Mutating a minibinder against a serine/threonine-protein phosphatase

The target is a eukaryotic serine/threonine-protein phosphatase: MDQLCVFSVSGDIHGQYTDLLRLFEYGGFPPEANYLFLGDYVDRGKQSLETICLLLAYKIKYPENFFLLRGNHECASINRIYGFYDECKRRFNIKLWKTFTDCFNCLPIAAIIDEKIFCCHGGLSPDLQSMEQIRRIMRPTDVPDTGV

The starting binder: ESEFLKALKKRGIEINFEKDYEKALKEIKKKFGNIATKRVKSKDGKRLKVELIFEENSSEERLYEKIKKIFEELQ

Co-folded model of the target and the binder:
């Protein structure tokens, strides 16, 4: 009997591919453990492409054990400036960067675990009594593209 | 093959878009509009509900279409 849990909530990664691998070595590689990532996969670090490609590959391979939320760096106006665009242009081409932009625009902005824990870029809220407030947040608001 | 597809194979990940993508699409068909529901088994055997919240103009189905295009461009 295999038992899985939603246990790892990861914050910013910012192209730190070796740190991502160490996270998986410690917590278990998918599908040994369930993961929820809160965004900011690209920019600043040297290996944004390796980082995001591994995460997206795990998402496709293990869609029921692997969850990716949108952070503020999964936004063209920000990642045009802070490294990802330049990495894509240098190692591939601008068409790939635009394809990533389309993908990032489709990432979920939040998750609710077991009707109790609200997860978004910026943190977790274990307050079940705020479900009505969470439902109001579920109505679209723009993710700040420059709100850093 | 691109260097990224070779690296994924080295880690034991081989993406078959016809099979893996179709599995993901079947899960999407069970979801409501801007919310996708998944059930994940915890260590104590209890199933945990995970509800993924998308912006108005996105969906899990659109997400998977875009991921597929990325890997096609990496080939």
């Amino acid at each position: 009997m295999d038992q899985l849990c939603v246990f790892s909530v990861s914050g910013d990664i910012h192209g730190q591919y070796t740190d991502l691998l160490r996270l998986f070595e410690y917590g278990g590689f998918p599908p040994e453990a369930n993961y929820l990532f809160l965004g900011d996969y690209v920019d600043r670090g040297k290996q944004s492409l390796e980082t995001i490609c591994l995460l997206l590959a795990y998402k496709i391979k293990y869609p029921e054990n692997f969850f990716l939320l949108r952070g503020n760096h999964e936004c063209a106006s920000i990642n045009r400036i802070y490294g990802f665009y330049d990495e894509c242009k240098r190692r591939f081409n601008i068409k790939l960067w635009k394809t990533f932009t389309d993908c990032f625009n489709c990432l979920p902005i939040a998750a609710i675990i077991d009707e109790k824990i609200f997860c978004c870029h910026g943190g977790l809220s274990p307050d079940l009594q705020s479900m009505e407030q969470i439902r109001r947040i579920m109505r679209p608001t723009d993710v700040p593209d420059t709100g850093v | 093959e691109s260097e990224f597809l070779k690296a994924l194979k080295k880690r034991g990940i081989e993406i078959n878009f016809e099979k893996d993508y179709e599995k993901a699409l079947k899960e999407i068909k069970k979801k409501f509009g801007n919310i996708a529901t998944k059930r994940v088994k915890s260590k104590d055997g209890k199933r945990l509900k995970v509800e993924l919240i998308f912006e108005e103009n996105s969906s899990e189905e659109r997400l998977y279409e875009k991921i597929k295009k990325i890997f096609e461009e990496l080939q």

None of these binders has been made or assayed, so all structures and outcomes are predictions.

What do E27R/K43L do to the starting binder, our first reference, whose E27 sits near the target's like-charged E64 and whose K43 grazes target Q3 and L4? The prediction hardly moves, and the reference stays. R27 forms a salt bridge with E64 and L43 rests on L4, but neither contact brings an evident benefit.

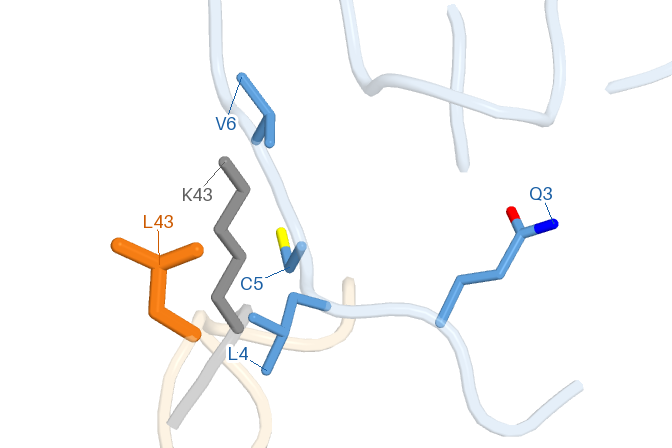
K43L beside target Q3, L4, C5 and V6, with the old side chain gray, the new one orange and the target blue. Here and below, any dashes link polar atoms that lie close in one sampled model; the description keeps to bonds found in a majority of the models.

How about D20S/I53N, where D20 brushes target I60 and K61, and strand residue I53 lies against target A110, I112 and M138? The modelled interface deteriorates. S20 has no steady partner. N53 keeps the backbone hydrogen bonds to target I109 and A110 but loses I112 and M138, suggesting that this strand needs hydrophobic packing as well as backbone pairing.

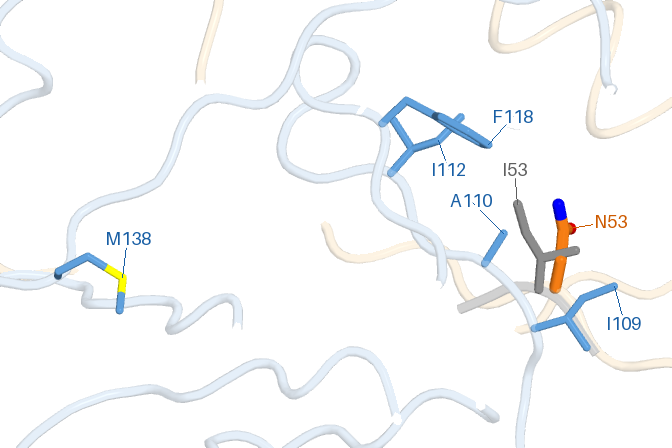
I53N with target I109, A110, I112 and M138.

Does E27Q/E51Q matter, removing charges beside target E64 and from a strand residue paired with target I112? The design is about as likely to bind, by the model, and is set aside. Q27 touches E64, while Q51 keeps its bond to I112, which runs through the backbone.

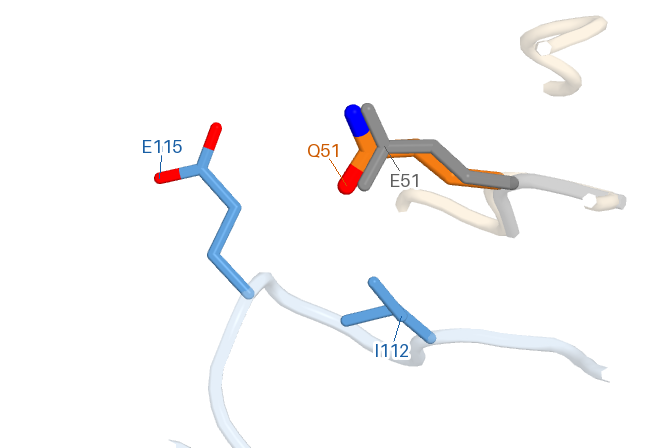
E51Q with target I112 and E115.

What follows from F4Y/E56P, given that F4 in the first helix meets target L49, E50, R91 and F92, while E56 has no steady partner? The pair is predicted to be tolerated, without displacing the reference. Y4 trades those neighbors for target C53, and P56 reaches target M138, so gains may offset losses.

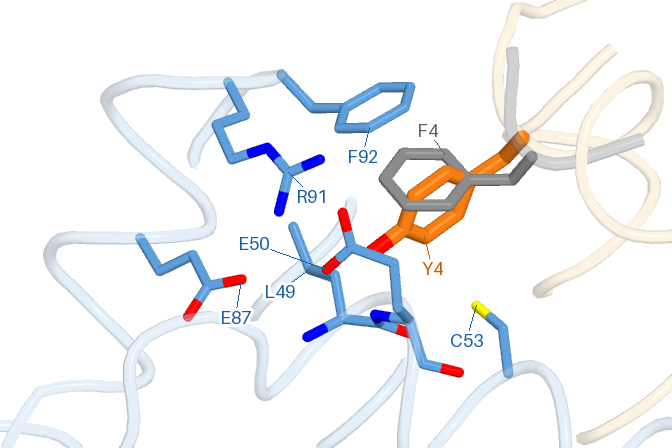
F4Y with target L49, E50, C53, R91 and F92.

And F4L/E73R, which changes the same phenylalanine along with a third-helix glutamate touching target K95 and T99? This round comes out level in the prediction and is not kept. The smaller but still hydrophobic leucine retains target L49, E50 and F92, and R73 hydrogen-bonds to T99 as the glutamate does.

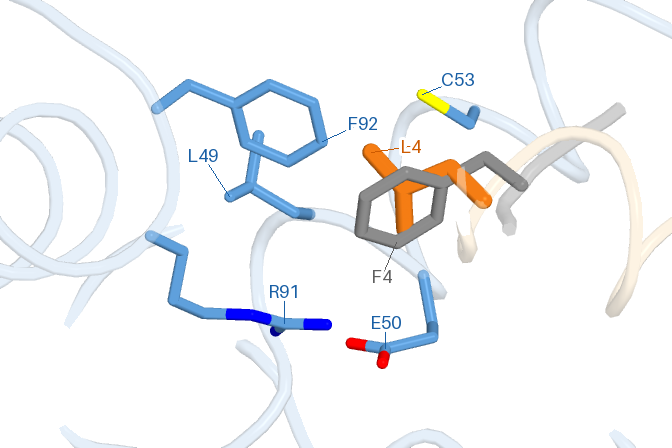
F4L with target L49, E50, R91 and F92.

What happens with K41F/F54T/E60G/K69R, where loop residue F54 covers target L107 and P108 and the others only skim the surface? The design falls far behind in the prediction. The binder shifts, and T54 loses L107, although F41 finds target M1 and Q3 and R69 meets target T99. Losing the ring may be costly, as may a flexible glycine in the third helix.

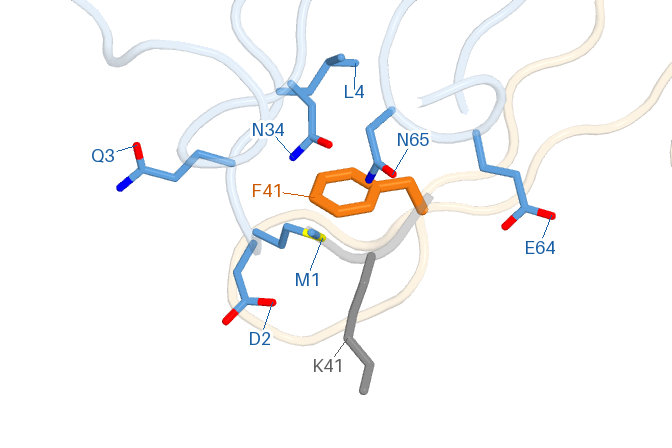
K41F with target M1, D2, Q3 and N34.

How does A7E/S42D/L48T/S58E fare, when A7 has no steady contact, S42 grazes target Q3 to C5, L48 touches target D114 and S58 touches target C106? It is expected to enhance affinity and becomes the reference. E7 hydrogen-bonds to target Y17, D42 and T48 meet target V6, and E58 stays on C106. A carboxylate suits the tyrosine hydroxyl, but no single mutation can take the credit.

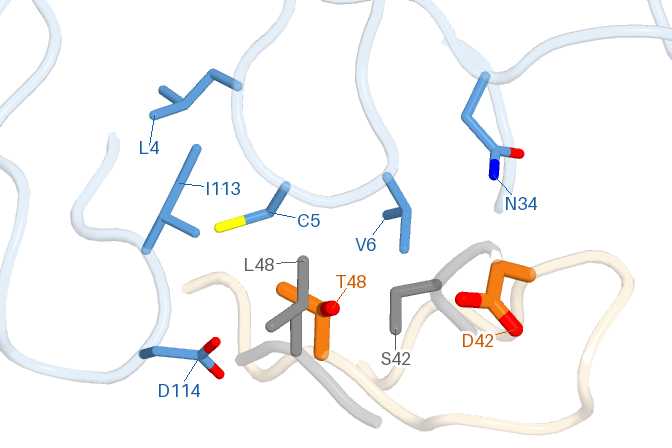
L48T and S42D with target L4, C5, V6 and D114.

What of E27A/V40P, altering the neighbor of target E64 and a strand valine nestled against target V6, F7, N34 and F67? The model makes binding much less likely. A27 touches target P63 and E64, while P40 keeps only F7 and F67. Proline is the likelier cause, since it lacks a backbone NH and fits poorly within strands.

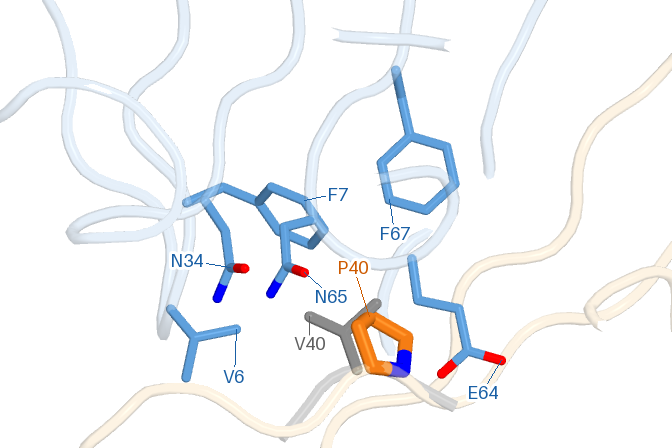
V40P with target V6, F7, N34 and F67.

What if R11A/E27S shortens the side chains lying against target L21 and E64? Predicted affinity is essentially unchanged, as is the reference. A11 meets target L54 and makes a backbone hydrogen bond to target Y58, while S27 still touches E64. Neither long side chain appears essential.

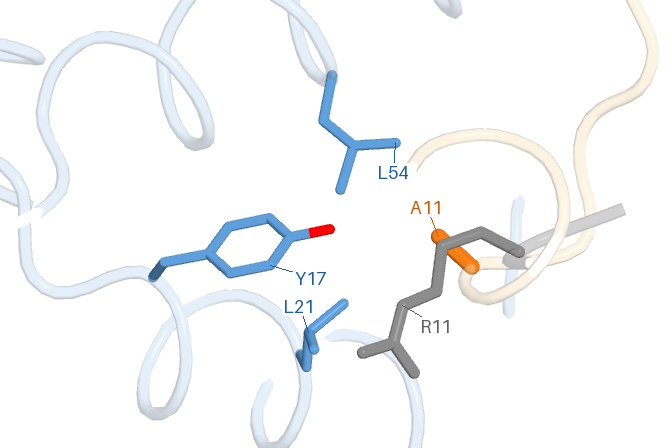
R11A with target Y17, L21 and L54.

How does the first helix take L8P/R11L, with L8 seated on target L54 and A57 and R11 on target L21? The pair is predicted to be damaging. The binder moves, both new residues merely graze other parts of the target, and F4 leaves target L49, E50 and R91. Proline probably disrupts the helix that presents these contacts.

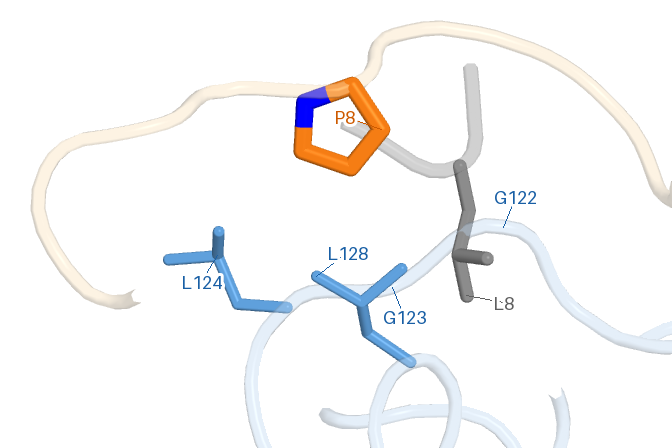
L8P with target G122, G123, L124 and L128, the old binder laid onto the new pose.

What comes of E14Y/I15S/E27V/F71M, whose original residues contact target K61, A57, E64 and the L56 and A57 pair, respectively? The modelled interface deteriorates sharply. M71 stays on L56 and A57, but the binder repositions, taking Y14, S15 and V27 to target I117, F118 and I134. Losing the hydrophobic I15 may unseat the loop, though this round cannot separate the causes.

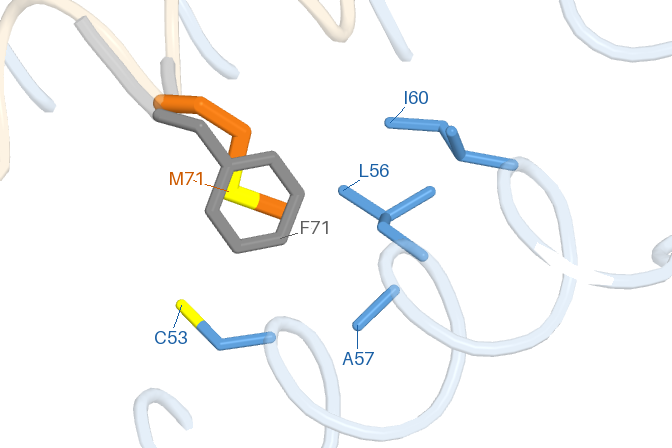
F71M with target C53, L56, A57 and I60.

What about F4L/E27S, trimming the ring on target L49, E50, R91 and F92 and the acid beside target E64? This design comes out ahead in the prediction and is the new reference. Binder L4 holds L49, E50 and F92, binder S2 joins it on F92, and S27 touches E64 without charge repulsion. Both mutations appear in earlier neutral rounds, so the benefit seems to depend on their company.

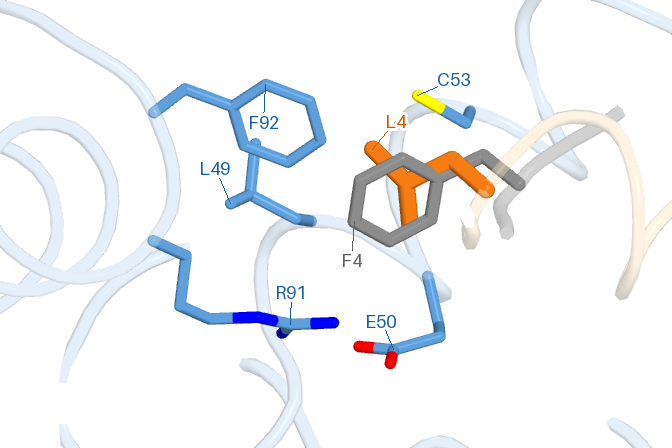
F4L among target L49, E50, C53, R91 and F92.

Where does L4Y/R11S/E58S/L63Q lead, replacing that leucine, the arginine on target L21, the glutamate on target C106 and a third-helix leucine on target C106 and L107? It is expected to reduce affinity greatly. Y4 keeps only target E50, S11 bonds to target Y17, and S58 and Q63 retain their neighbors, with Q63 bonding to the C106 backbone. Since tyrosine at position 4 is tolerated earlier, a polar glutamine in a hydrophobic spot is a plausible suspect.

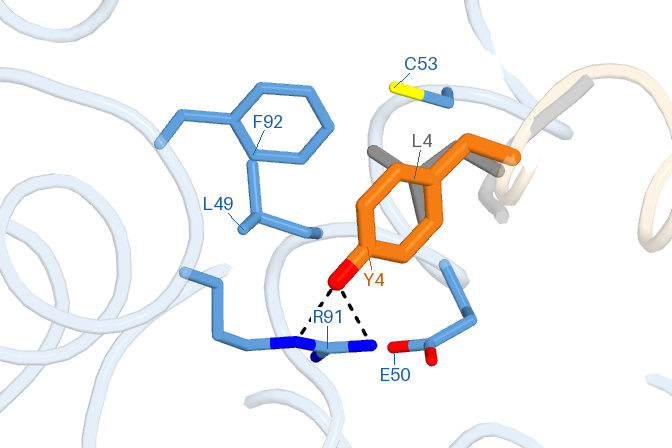
L4Y with target L49, E50, R91 and F92.

What is the effect of E22S/T48L/E55D/Y64R, where E22 has no steady partner, T48 touches target V6 and D114, E55 salt-bridges target R70, and Y64 lies across target K59, I60 and P63? The set is predicted to be highly damaging. L48 moves to target C5, D55 loses the bridge, and R64 only brushes I60. Aspartate may be too short, and arginine a poor substitute for an aromatic face.

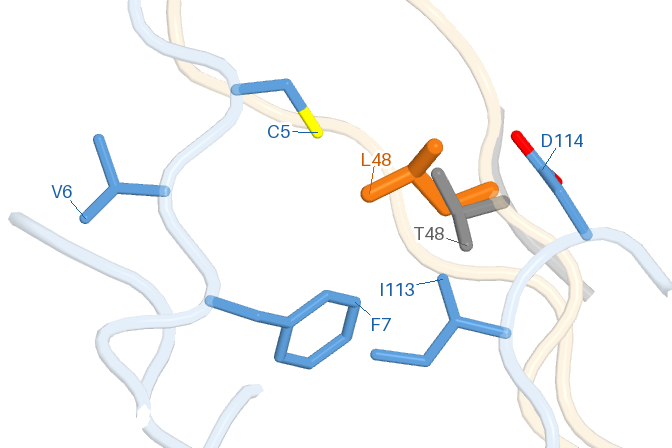
T48L with target C5, V6, F7 and D114.

How do I13N/K41R/E51H/L52G play out, when the original residues touch target Y58, N34 (faintly), I112 and F67, respectively? Binding is less likely, by the model. R41 gains a backbone bond to N34 and H51 stays paired with I112, but N13 and G52 give up Y58 and F67. Lost hydrophobic packing and a looser strand could explain the result.

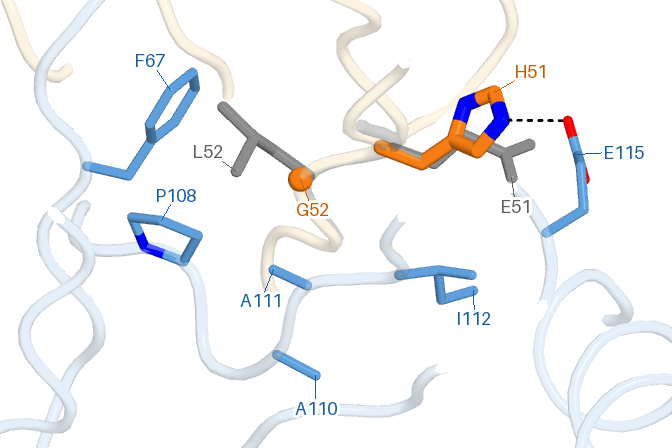
E51H and L52G with target F67, A110, A111 and I112.

What about E7T/R11K/K38E/F54N, at positions contacting target Y17, L21, F67 and the L107 and P108 loop? The design comes out behind in the prediction. K11 keeps L21, but T7 loses its hydrogen bond, E38 sits near the like-charged target E64, and N54 scarcely reaches the loop. Any of those changes could contribute, and once more a setback accompanies the removal of F54.

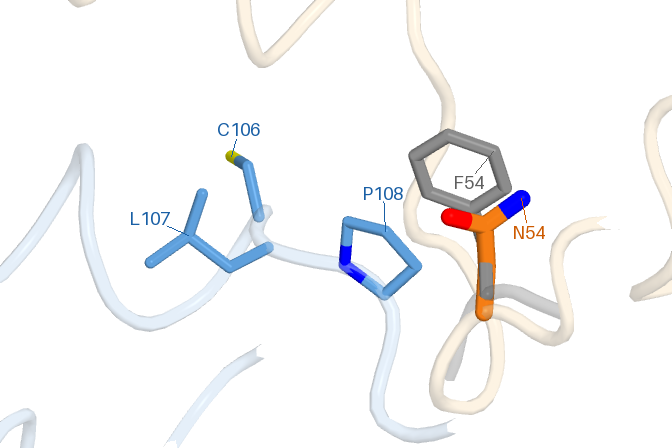
F54N with target C106, L107 and P108.

Does Y64F/K68R make a difference, with Y64 on target K59, I60 and P63 and K68 making no steady contact? It is predicted to be tolerated, and the reference stands. F64 keeps K59 and I60, while R68 remains unengaged. The tyrosine's hydroxyl therefore looks dispensable.

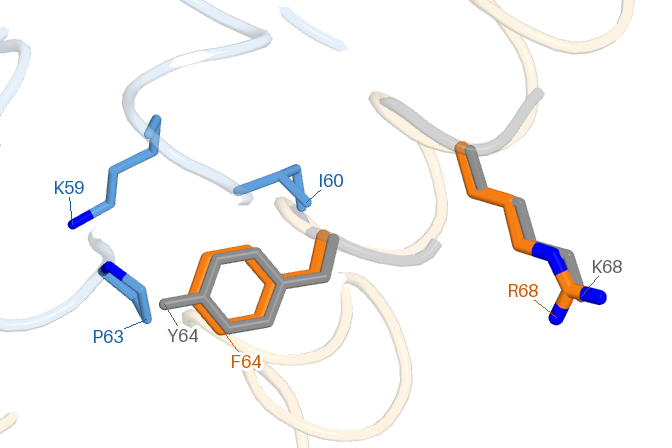
Y64F and K68R with target K59, I60 and P63.

What do D42H/K66H/I70L/E73D change, given D42 on target V6 and the other three along the target helix running through K95, T99, C103 and C106? The modelled interface is about as good, so the reference is retained. H42 bonds to target Q3 and N34, H66 keeps target D102 and C103, and D73 still bonds to T99. L70 covers target T99, F100 and C103 just as isoleucine does, consistent with a conservative swap.

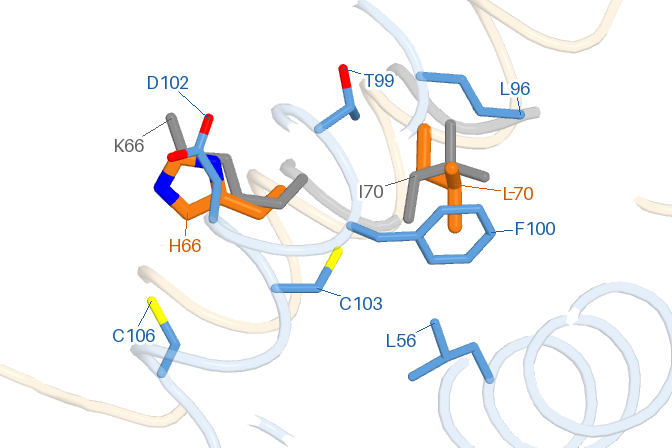
I70L and K66H with target T99, F100, D102, C103 and C106.

How does R47Q/V50I/I67K/E73D compare, where R47 grazes target D114, V50 touches target F7, I67 rests on target L56 and I60, and E73 bonds to target T99? A large loss of affinity is expected. The binder shifts, although I50 adds target F67 and A111 and D73 keeps its bond. K67 puts a charge against the hydrophobic L56 and I60, the most plausible source of trouble.

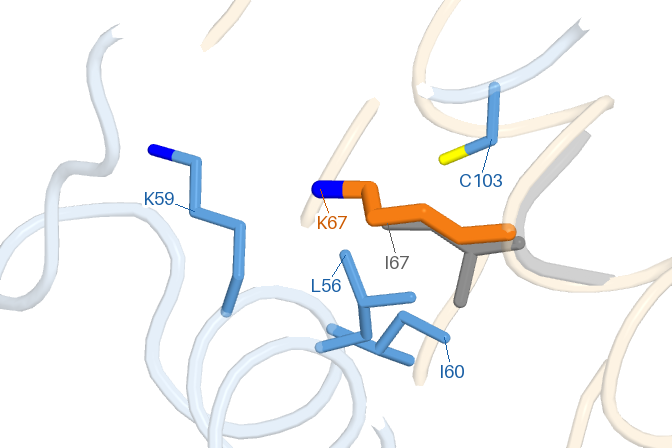
I67K with target L56, K59, I60 and C103.

The best design carries F4L/A7E/E27S/S42D/L48T/S58E and finishes far ahead of the start in the prediction: ESELLKELKKRGIEINFEKDYEKALKSIKKKFGNIATKRVKDKDGKRTKVELIFEENESEERLYEKIKKIFEELQ

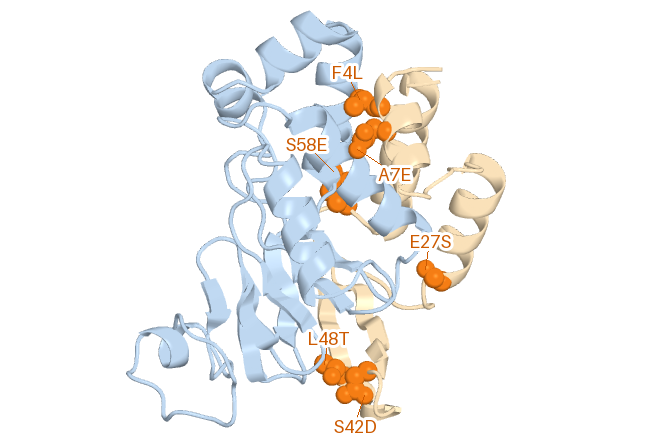
The final complex, with the target pale blue, the binder pale orange and side chains that differ from the start as orange spheres.

The predictions favor a binder whose K49, E51 and I53 pair through the backbone with the target stretch from I109 to D114, supported by hydrophobic side chains at binder positions 40, 52, 53 and 54. They also favor a nonpolar third-helix face of L63, I67, I70, F71 and L74, with an aromatic ring at 64. On the binder's first helix, leucines at 4 and 8 cover the target from L49 to A57.

Around that core, the preferred design has glutamates at 7 and 55 reaching target Y17 and R70, a small neutral residue at 27, and polar residues at 42 and 48 beside target V6. Binder positions 11, 27 and 73 appear fairly permissive. Although the evidence comes from combined mutations, the predictions argue against proline or glycine within the contacting helices and strands, a shorter acid at 55, and polar or charged replacements for the hydrophobic anchors.